The starting design is a 63-residue minibinder that lays two helices against a DUF721 domain-containing protein from Anaplasmataceae.

Target sequence: MSRFVTKHGYKSVNSVVESFVLKHCNLWSISKIEVRLFLNWRSIVGSTIADMASPDRVVFTGNNSGALCLQVKNGGYAMFLQYAIPGMIEKISVYFGFKAIHSIKIRQ

Starting binder sequence: NNEEKKEKYKEQLILVYKMLYILAALKEMREASGSSEEAKPLDDLIRAVSKFATDMRKEIESQ

Predicted starting complex, target first:
């Protein structure tokens, strides 16, 4: 009975799901920006913010930039998240290599 | 044509629901093993994929 695992490590479940969704998203009419942002939310904004809010939708205004709507998990987080908006936009921009999200709206 | 595209969407939506079922099972196994911190990224993933499945259903129904 072999317990050997290759030295290259495992693809994460997240990586496998992202590859599958990206492969098919053109047919599904789902933006690749939305796919990558939503599937990688925690790694982009960090666990502290991800524990407080989850992405709900992105509304695109006819260019490669969108408005992100966040759903707050607890109403007590709304003020903190409001002040964190510039930091979130910066982290998202760093991830994509361009300003993919120009504004964030906090929904309670 | 339109009906062929709609059938392809339906087939792929079934695959997405199967994937969601597997992800939910993985989450339950991680929670049962006491690995609740490892379950949080899985919750985020399930939420995102569920959103995409909803979008696909809306697209099919709008055609």
């Amino acid at each position: 009975m072999s317990r050997f695992v290759t030295k290259h490590g495992y693809k994460s479940v997240n990586s496998v799901v992202e590859s599958f969704v990206l492969k098919h998203c053109n047919l599904w009419s789902i933006s690749k920006i939305e796919v990558r942002l939503f599937l990688n939310w925690r790694s982009i904004v960090g666990s502290t913010i991800a524990d407080m809010a989850s992405p709900d939708r992105v509304v695109f205004t006819g260019n490669n930039s969108g408005a992100l709507c966040l759903q707050v998990k607890n109403g007590g987080y709304a003020m903190f998240l409001q002040y964190a908006i510039p930091g979130m936009i910066e982290k998202i921009s760093v991830y994509f290599g361009f300003k993919a999200i120009h504004s964030i709206k906090i929904r309670q | 044509n339109n009906e062929e595209k709609k059938e392809k969407y339906k087939e792929q939506l079934i695959l997405v629901y199967k994937m969601l079922y597997i992800l939910a099972a993985l989450k339950e196994m991680r929670e049962a093993s006491g690995s609740s911190e490892e379950a949080k990224p899985l919750d985020d993933l399930i939420r995102a994929v569920s959103k995409f499945a909803t979008d696909m259903r809306k697209e099919i129904e709008s055609q």

The binder's first helix runs along target Val17, Phe20, His24, Leu27 and Trp28. Its second sets Leu45, Ala48 and Phe52 against a largely hydrophobic surface, while binder Lys40, Asp44 and Lys51 form salt bridges with target Asp51, Arg42 and Glu34, respectively. Every structure and binding effect here is computed, not measured.

## L45E and D55S

Could you tell me whether L45E with D55S improves affinity? No, predicted affinity drops sharply.

Binder Leu45 rests on target Val13, Asn14 and Val17, and binder Asp55 lies near the like charge of target Glu34. The mutant cannot be placed reliably. Burying a carboxylate against valines probably costs more than serine could recover, though the two effects are not separated.

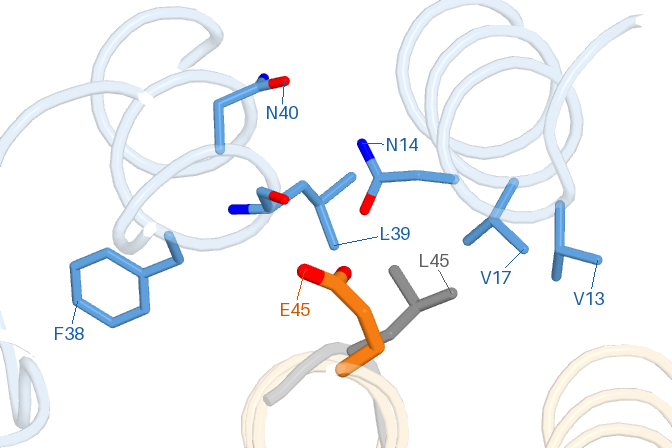
L45E on the earlier pose near target Val13, Asn14 and Val17, with the old side chain gray, the new one orange and target residues blue. Throughout, dashed lines are the polar contacts of just the one model drawn; the discussion ignores those that don't recur across predictions.

## M19R

Does M19R affect binding? It seems to: predicted binding weakens greatly.

Binder Met19 lies against target Val17 and Phe20, and with arginine no dependable pose emerges. Both side chains are long and flexible, so the likely trouble is a charge on a nonpolar patch.

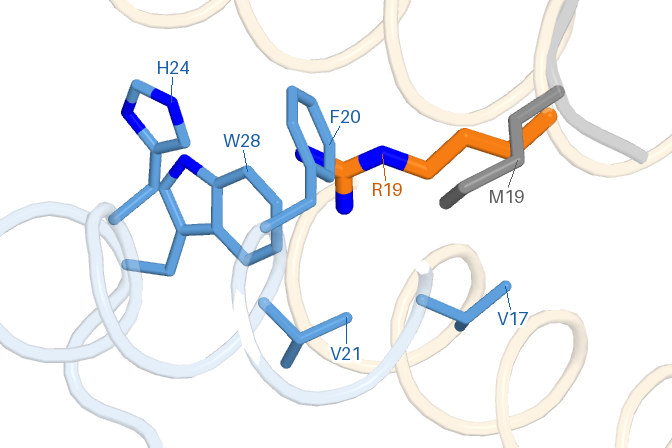
M19R overlaid on the earlier pose, with target Val17, Phe20 and Val21.

## F52N

What is the predicted binding consequence of F52N? Decline, and a large one.

Binder Phe52 nestles among target Val21, Ile30, Glu34, Val35, Phe38 and Leu39. The mutant's placement is uncertain, presumably because a small polar amide cannot fill this hydrophobic pocket.

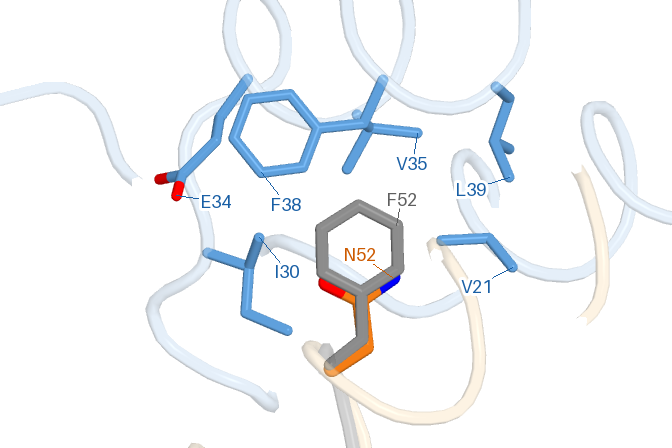
F52N on the earlier pose, among target Ile30, Val35, Phe38 and Leu39.

## V16A and L45S

Do V16A and L45S together improve affinity? No, modelled affinity falls steeply.

Binder Val16 touches target Trp28, and binder Leu45 covers target Val13 and Val17. Shrinking both leaves no trustworthy pose. Each helix loses nonpolar surface, and either loss could be responsible.

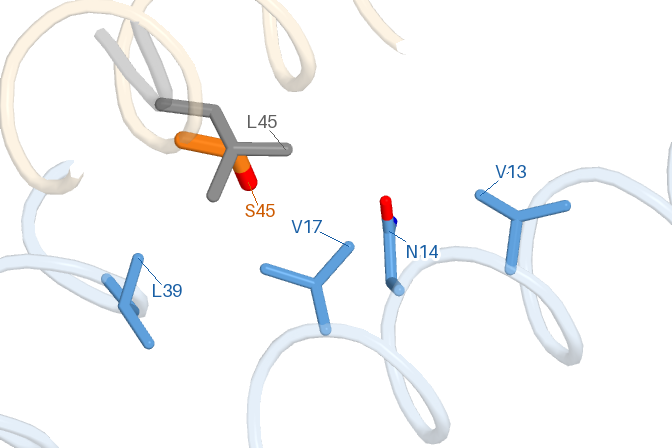
L45S beside target Val13, Asn14, Val17 and Leu39.

## V16W and A48F

Does pairing V16W with A48F alter binding? Apparently so: computed binding is much weaker.

Binder Val16 meets target Trp28, while binder Ala48 fits against target Phe38 and Leu39. With two large rings added, the binder finds no convincing position. Crowding where only a methyl group sat is plausible, but the tryptophan may contribute too.

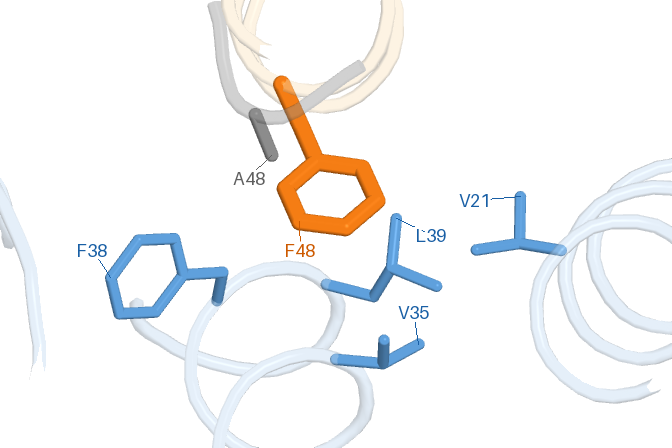
A48F with target Val21, Val35, Phe38 and Leu39.

## K8L

What effect on binding is predicted for K8L? None.

Lysine and leucine both lean on target Leu27, suggesting that either hydrocarbon chain serves. Elsewhere, binder Lys51 trades its salt bridge with target Glu34 for a hydrogen bond to the backbone of target Asp56. The substitution is not kept.

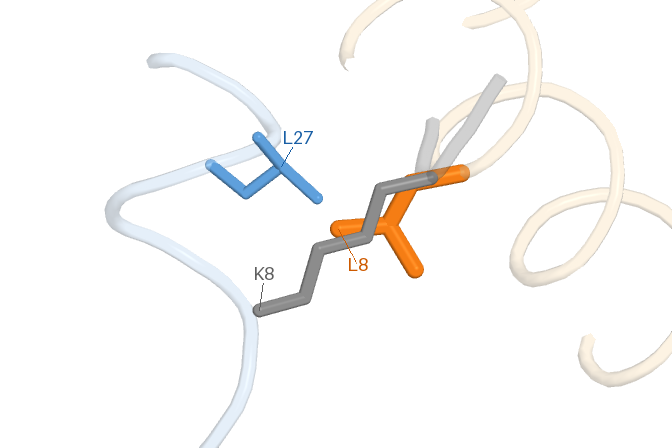
K8L next to target Leu27.

## L45Q and R47Y

Would L45Q with R47Y raise affinity? No, predicted affinity drops.

Binder Arg47 touches target Ser54 near the like charge of target Lys73. Tyrosine removes that charge, but glutamine brings a polar group to the valines that binder Leu45 covers, which may outweigh any relief. The mutant's contacts cannot be assigned with confidence, and the starting design remains the working design.

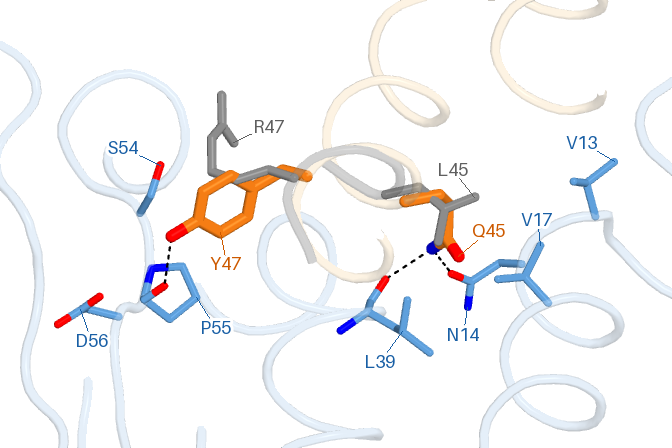
L45Q and R47Y with target Val13, Val17, Ser54 and Pro55.

## D55R

Does D55R affect how the binder holds the target? It seems to: predicted binding improves greatly.

Where aspartate faced the negative charge of target Glu34, binder Arg55 forms a salt bridge with it and hydrogen-bonds to the backbone of target Ser29. Turning repulsion into attraction probably explains the gain, despite the nearby positive charge of target Arg57. Binder Lys51 also switches its salt bridge from target Glu34 to Asp56. This mutant becomes the working design.

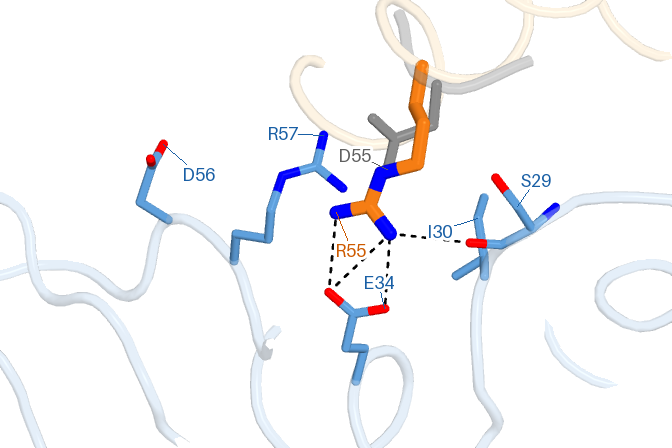
D55R with target Ser29, Glu34, Asp56 and Arg57.

## V16F and R55F

Which word describes the predicted result of V16F with R55F? Improvement.

Binder Phe55 gives up arginine's polar bonds and lies against target Ile30, Phe38 and Arg57, which offer a ring nonpolar surface. Binder position 16 goes from grazing target Phe20 to grazing Trp28. Along the same helix, Leu15 and Lys18 gain contacts while Met19 and Leu23 leave target Val17. Neither substitution can take sole credit, and both are carried forward.

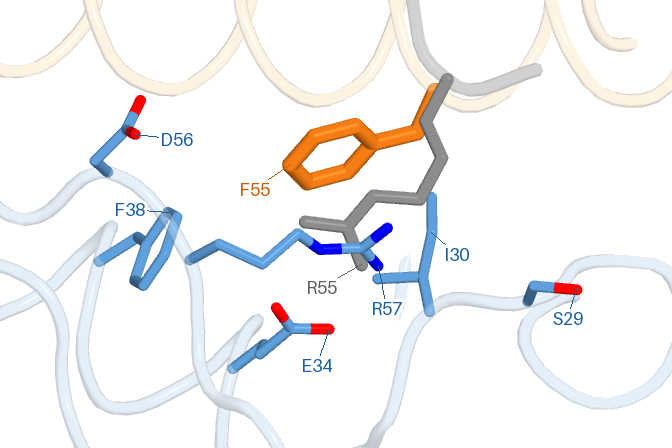
R55F with target Ile30, Glu34, Phe38 and Arg57.

## I22V and A48L

Can you tell me whether I22V with A48L improves affinity? No, expected affinity is far lower.

In the working design, binder Ile22 touches target Phe20 and binder Ala48 touches target Phe38. The mutant has no reliable arrangement. Like phenylalanine, leucine may be too bulky at position 48, although neither is tested alone.

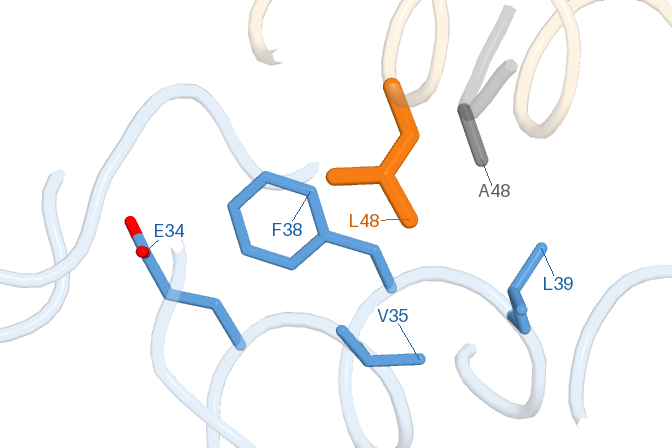
A48L placed on the earlier pose, near target Val35, Phe38 and Leu39.

## L45A and F52S

Is binding affected by L45A with F52S? It appears so: modelled binding weakens severely.

Alanine is too short to cover target Val13 and Val17 as leucine does, and serine offers little to the pocket around target Val35 and Phe38. No credible pose remains, consistent with stripping hydrophobic anchors from the binder's second helix.

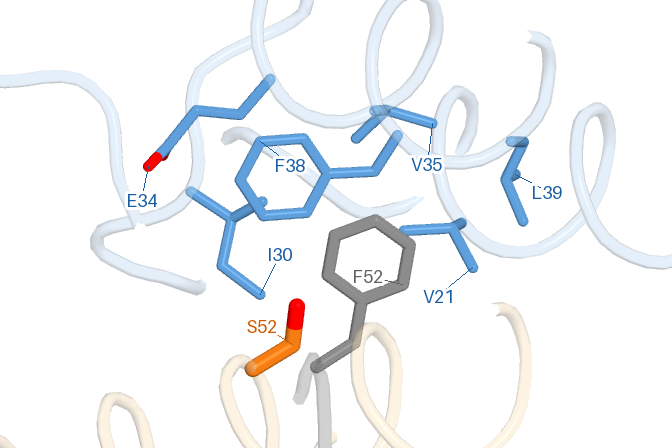
F52S on the earlier pose, among target Val21, Ile30, Val35 and Phe38.

## L15Q and F55Y

What is predicted for binding with L15Q and F55Y? Decline, by a wide margin.

Binder Leu15 spans target Phe20 and His24, whereas glutamine keeps only Phe20, a ring that binder Lys18 and Ile22 now leave. Binder Tyr55 retains target Ile30 and hydrogen-bonds to the backbone of target Asp56, but loses Phe38 and Arg57. Added polarity seems to cost packing, in unknown shares between the sites.

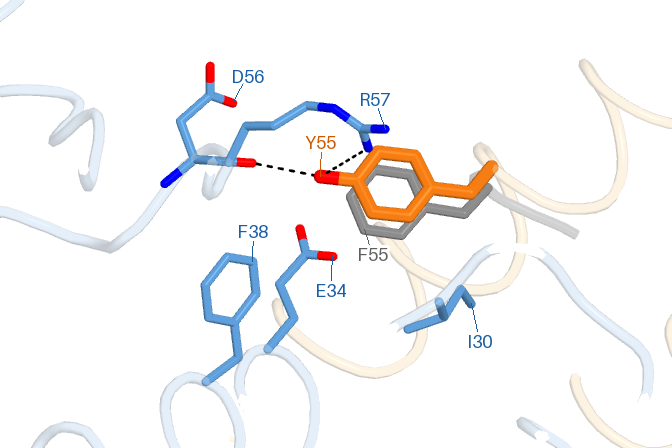
F55Y with target Ile30, Phe38, Asp56 and Arg57.

## M19L

Does M19L improve affinity? No, predicted affinity is steady.

Leucine sits on target Phe20 just as methionine does. Set beside M19R, this suggests that the position needs hydrophobic character more than one exact shape. The working design keeps methionine.

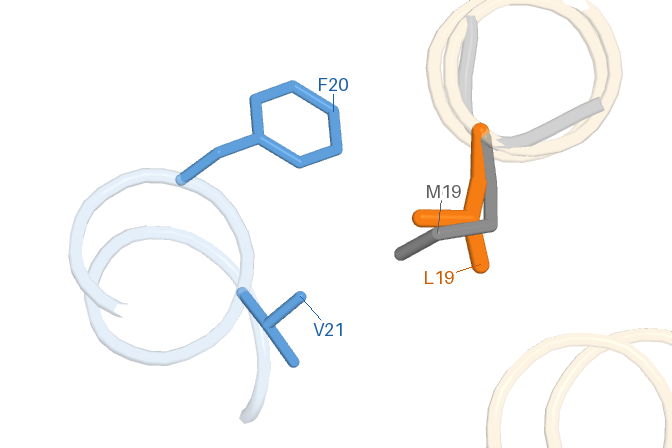
M19L beside target Phe20 and Val21.

## P41L and F55D

Do P41L and F55D change binding? They seem to: computed binding weakens.

Binder Pro41 touches target Tyr10, but leucine meets target Arg42 instead, and the pose shifts. Binder Asp55 loses the ring's packing on target Ile30, Phe38 and Arg57 and finds no lasting partner. Repulsion from target Glu34 may contribute, as may replacing the rigid proline.

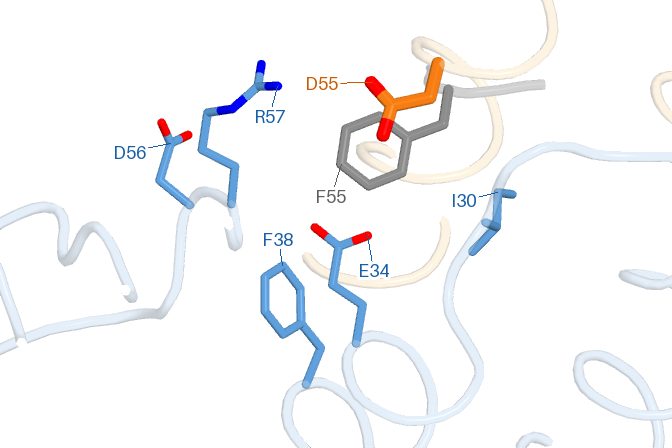
F55D with target Ile30, Glu34, Phe38 and Arg57.

## L13I and F55R

What verdict sums up the predicted effect of L13I with F55R? Improvement.

Binder Arg55 loses the ring's contact with target Phe38 but keeps Ile30 and Arg57, and it restores the salt bridge to target Glu34 and the hydrogen bond to the Ser29 backbone. Binder position 13 makes no consistent target contact before or after. The contacts point to arginine, though an indirect effect of isoleucine is possible. Both join the working design.

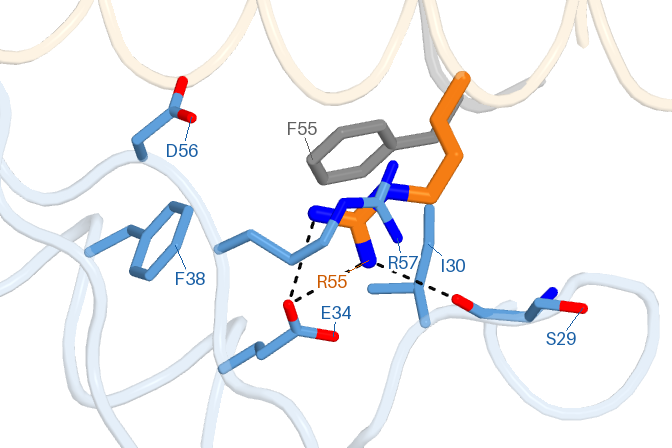
F55R with target Ser29, Ile30, Glu34 and Arg57.

## K51V and F52W

Would you say that K51V with F52W improves affinity? No, modelled affinity stays about level.

Binder Trp52 occupies phenylalanine's pocket, also reaching target Val21 and hydrogen-bonding to target Glu34. Binder Val51 loses lysine's salt bridge with target Asp56 and only brushes the surface. A gain and a loss may cancel, or both may be minor. Neither substitution is kept.

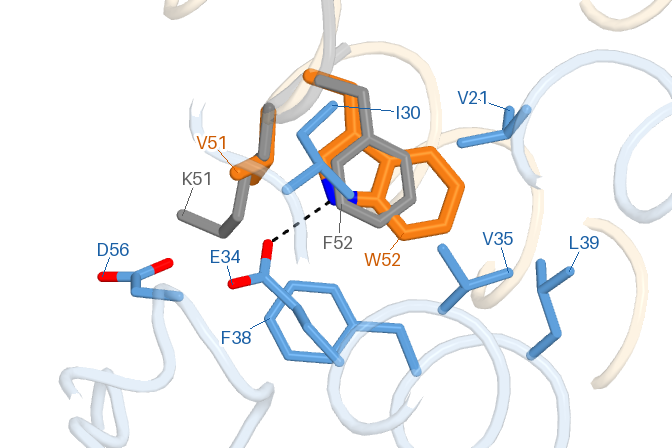
F52W and K51V with target Val21, Glu34, Phe38 and Asp56.

## What the target wants

The best design overall carries L13I, V16F and D55R and is predicted to bind far better than the start. Ile13 and Phe16 have no firm target contacts in it, so the contacts do not explain any benefit they bring.

Final binder sequence: NNEEKKEKYKEQIILFYKMLYILAALKEMREASGSSEEAKPLDDLIRAVSKFATRMRKEIESQ

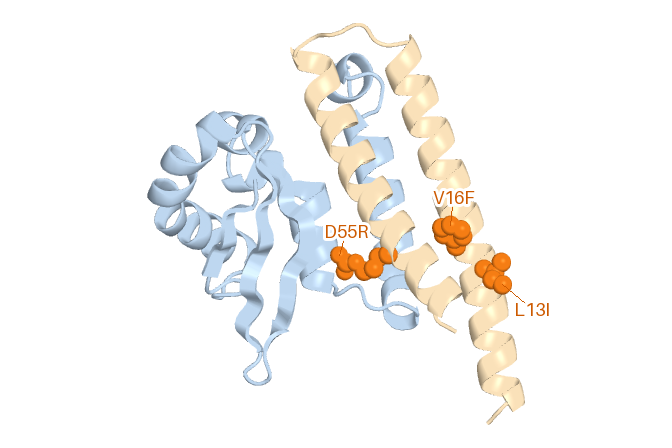
The whole final complex, with the target pale blue, the binder pale orange and side chains that differ from the start as orange spheres.

The predictions favor a hydrophobic core on the binder's second helix: Leu45 over target Val13 and Val17, a small Ala48 against target Phe38, and a large aromatic at position 52 among target Ile30, Val35, Phe38 and Leu39. On the first helix, they favor nonpolar side chains at positions 15, 19 and 22 around target Phe20. Single substitutions support this at 19 and 52, while the rest relies on paired changes.

Beside that core, they favor arginine at binder position 55, paired with target Glu34, though phenylalanine is also accommodated. The best design also holds salt bridges from binder Lys40, Asp44 and Lys51 to target Asp51, Arg42 and Asp56. The predictions argue against a negative charge at binder position 55, polar side chains at 15 or 19, small or polar ones at 45 or 52, and probably any added bulk at 48.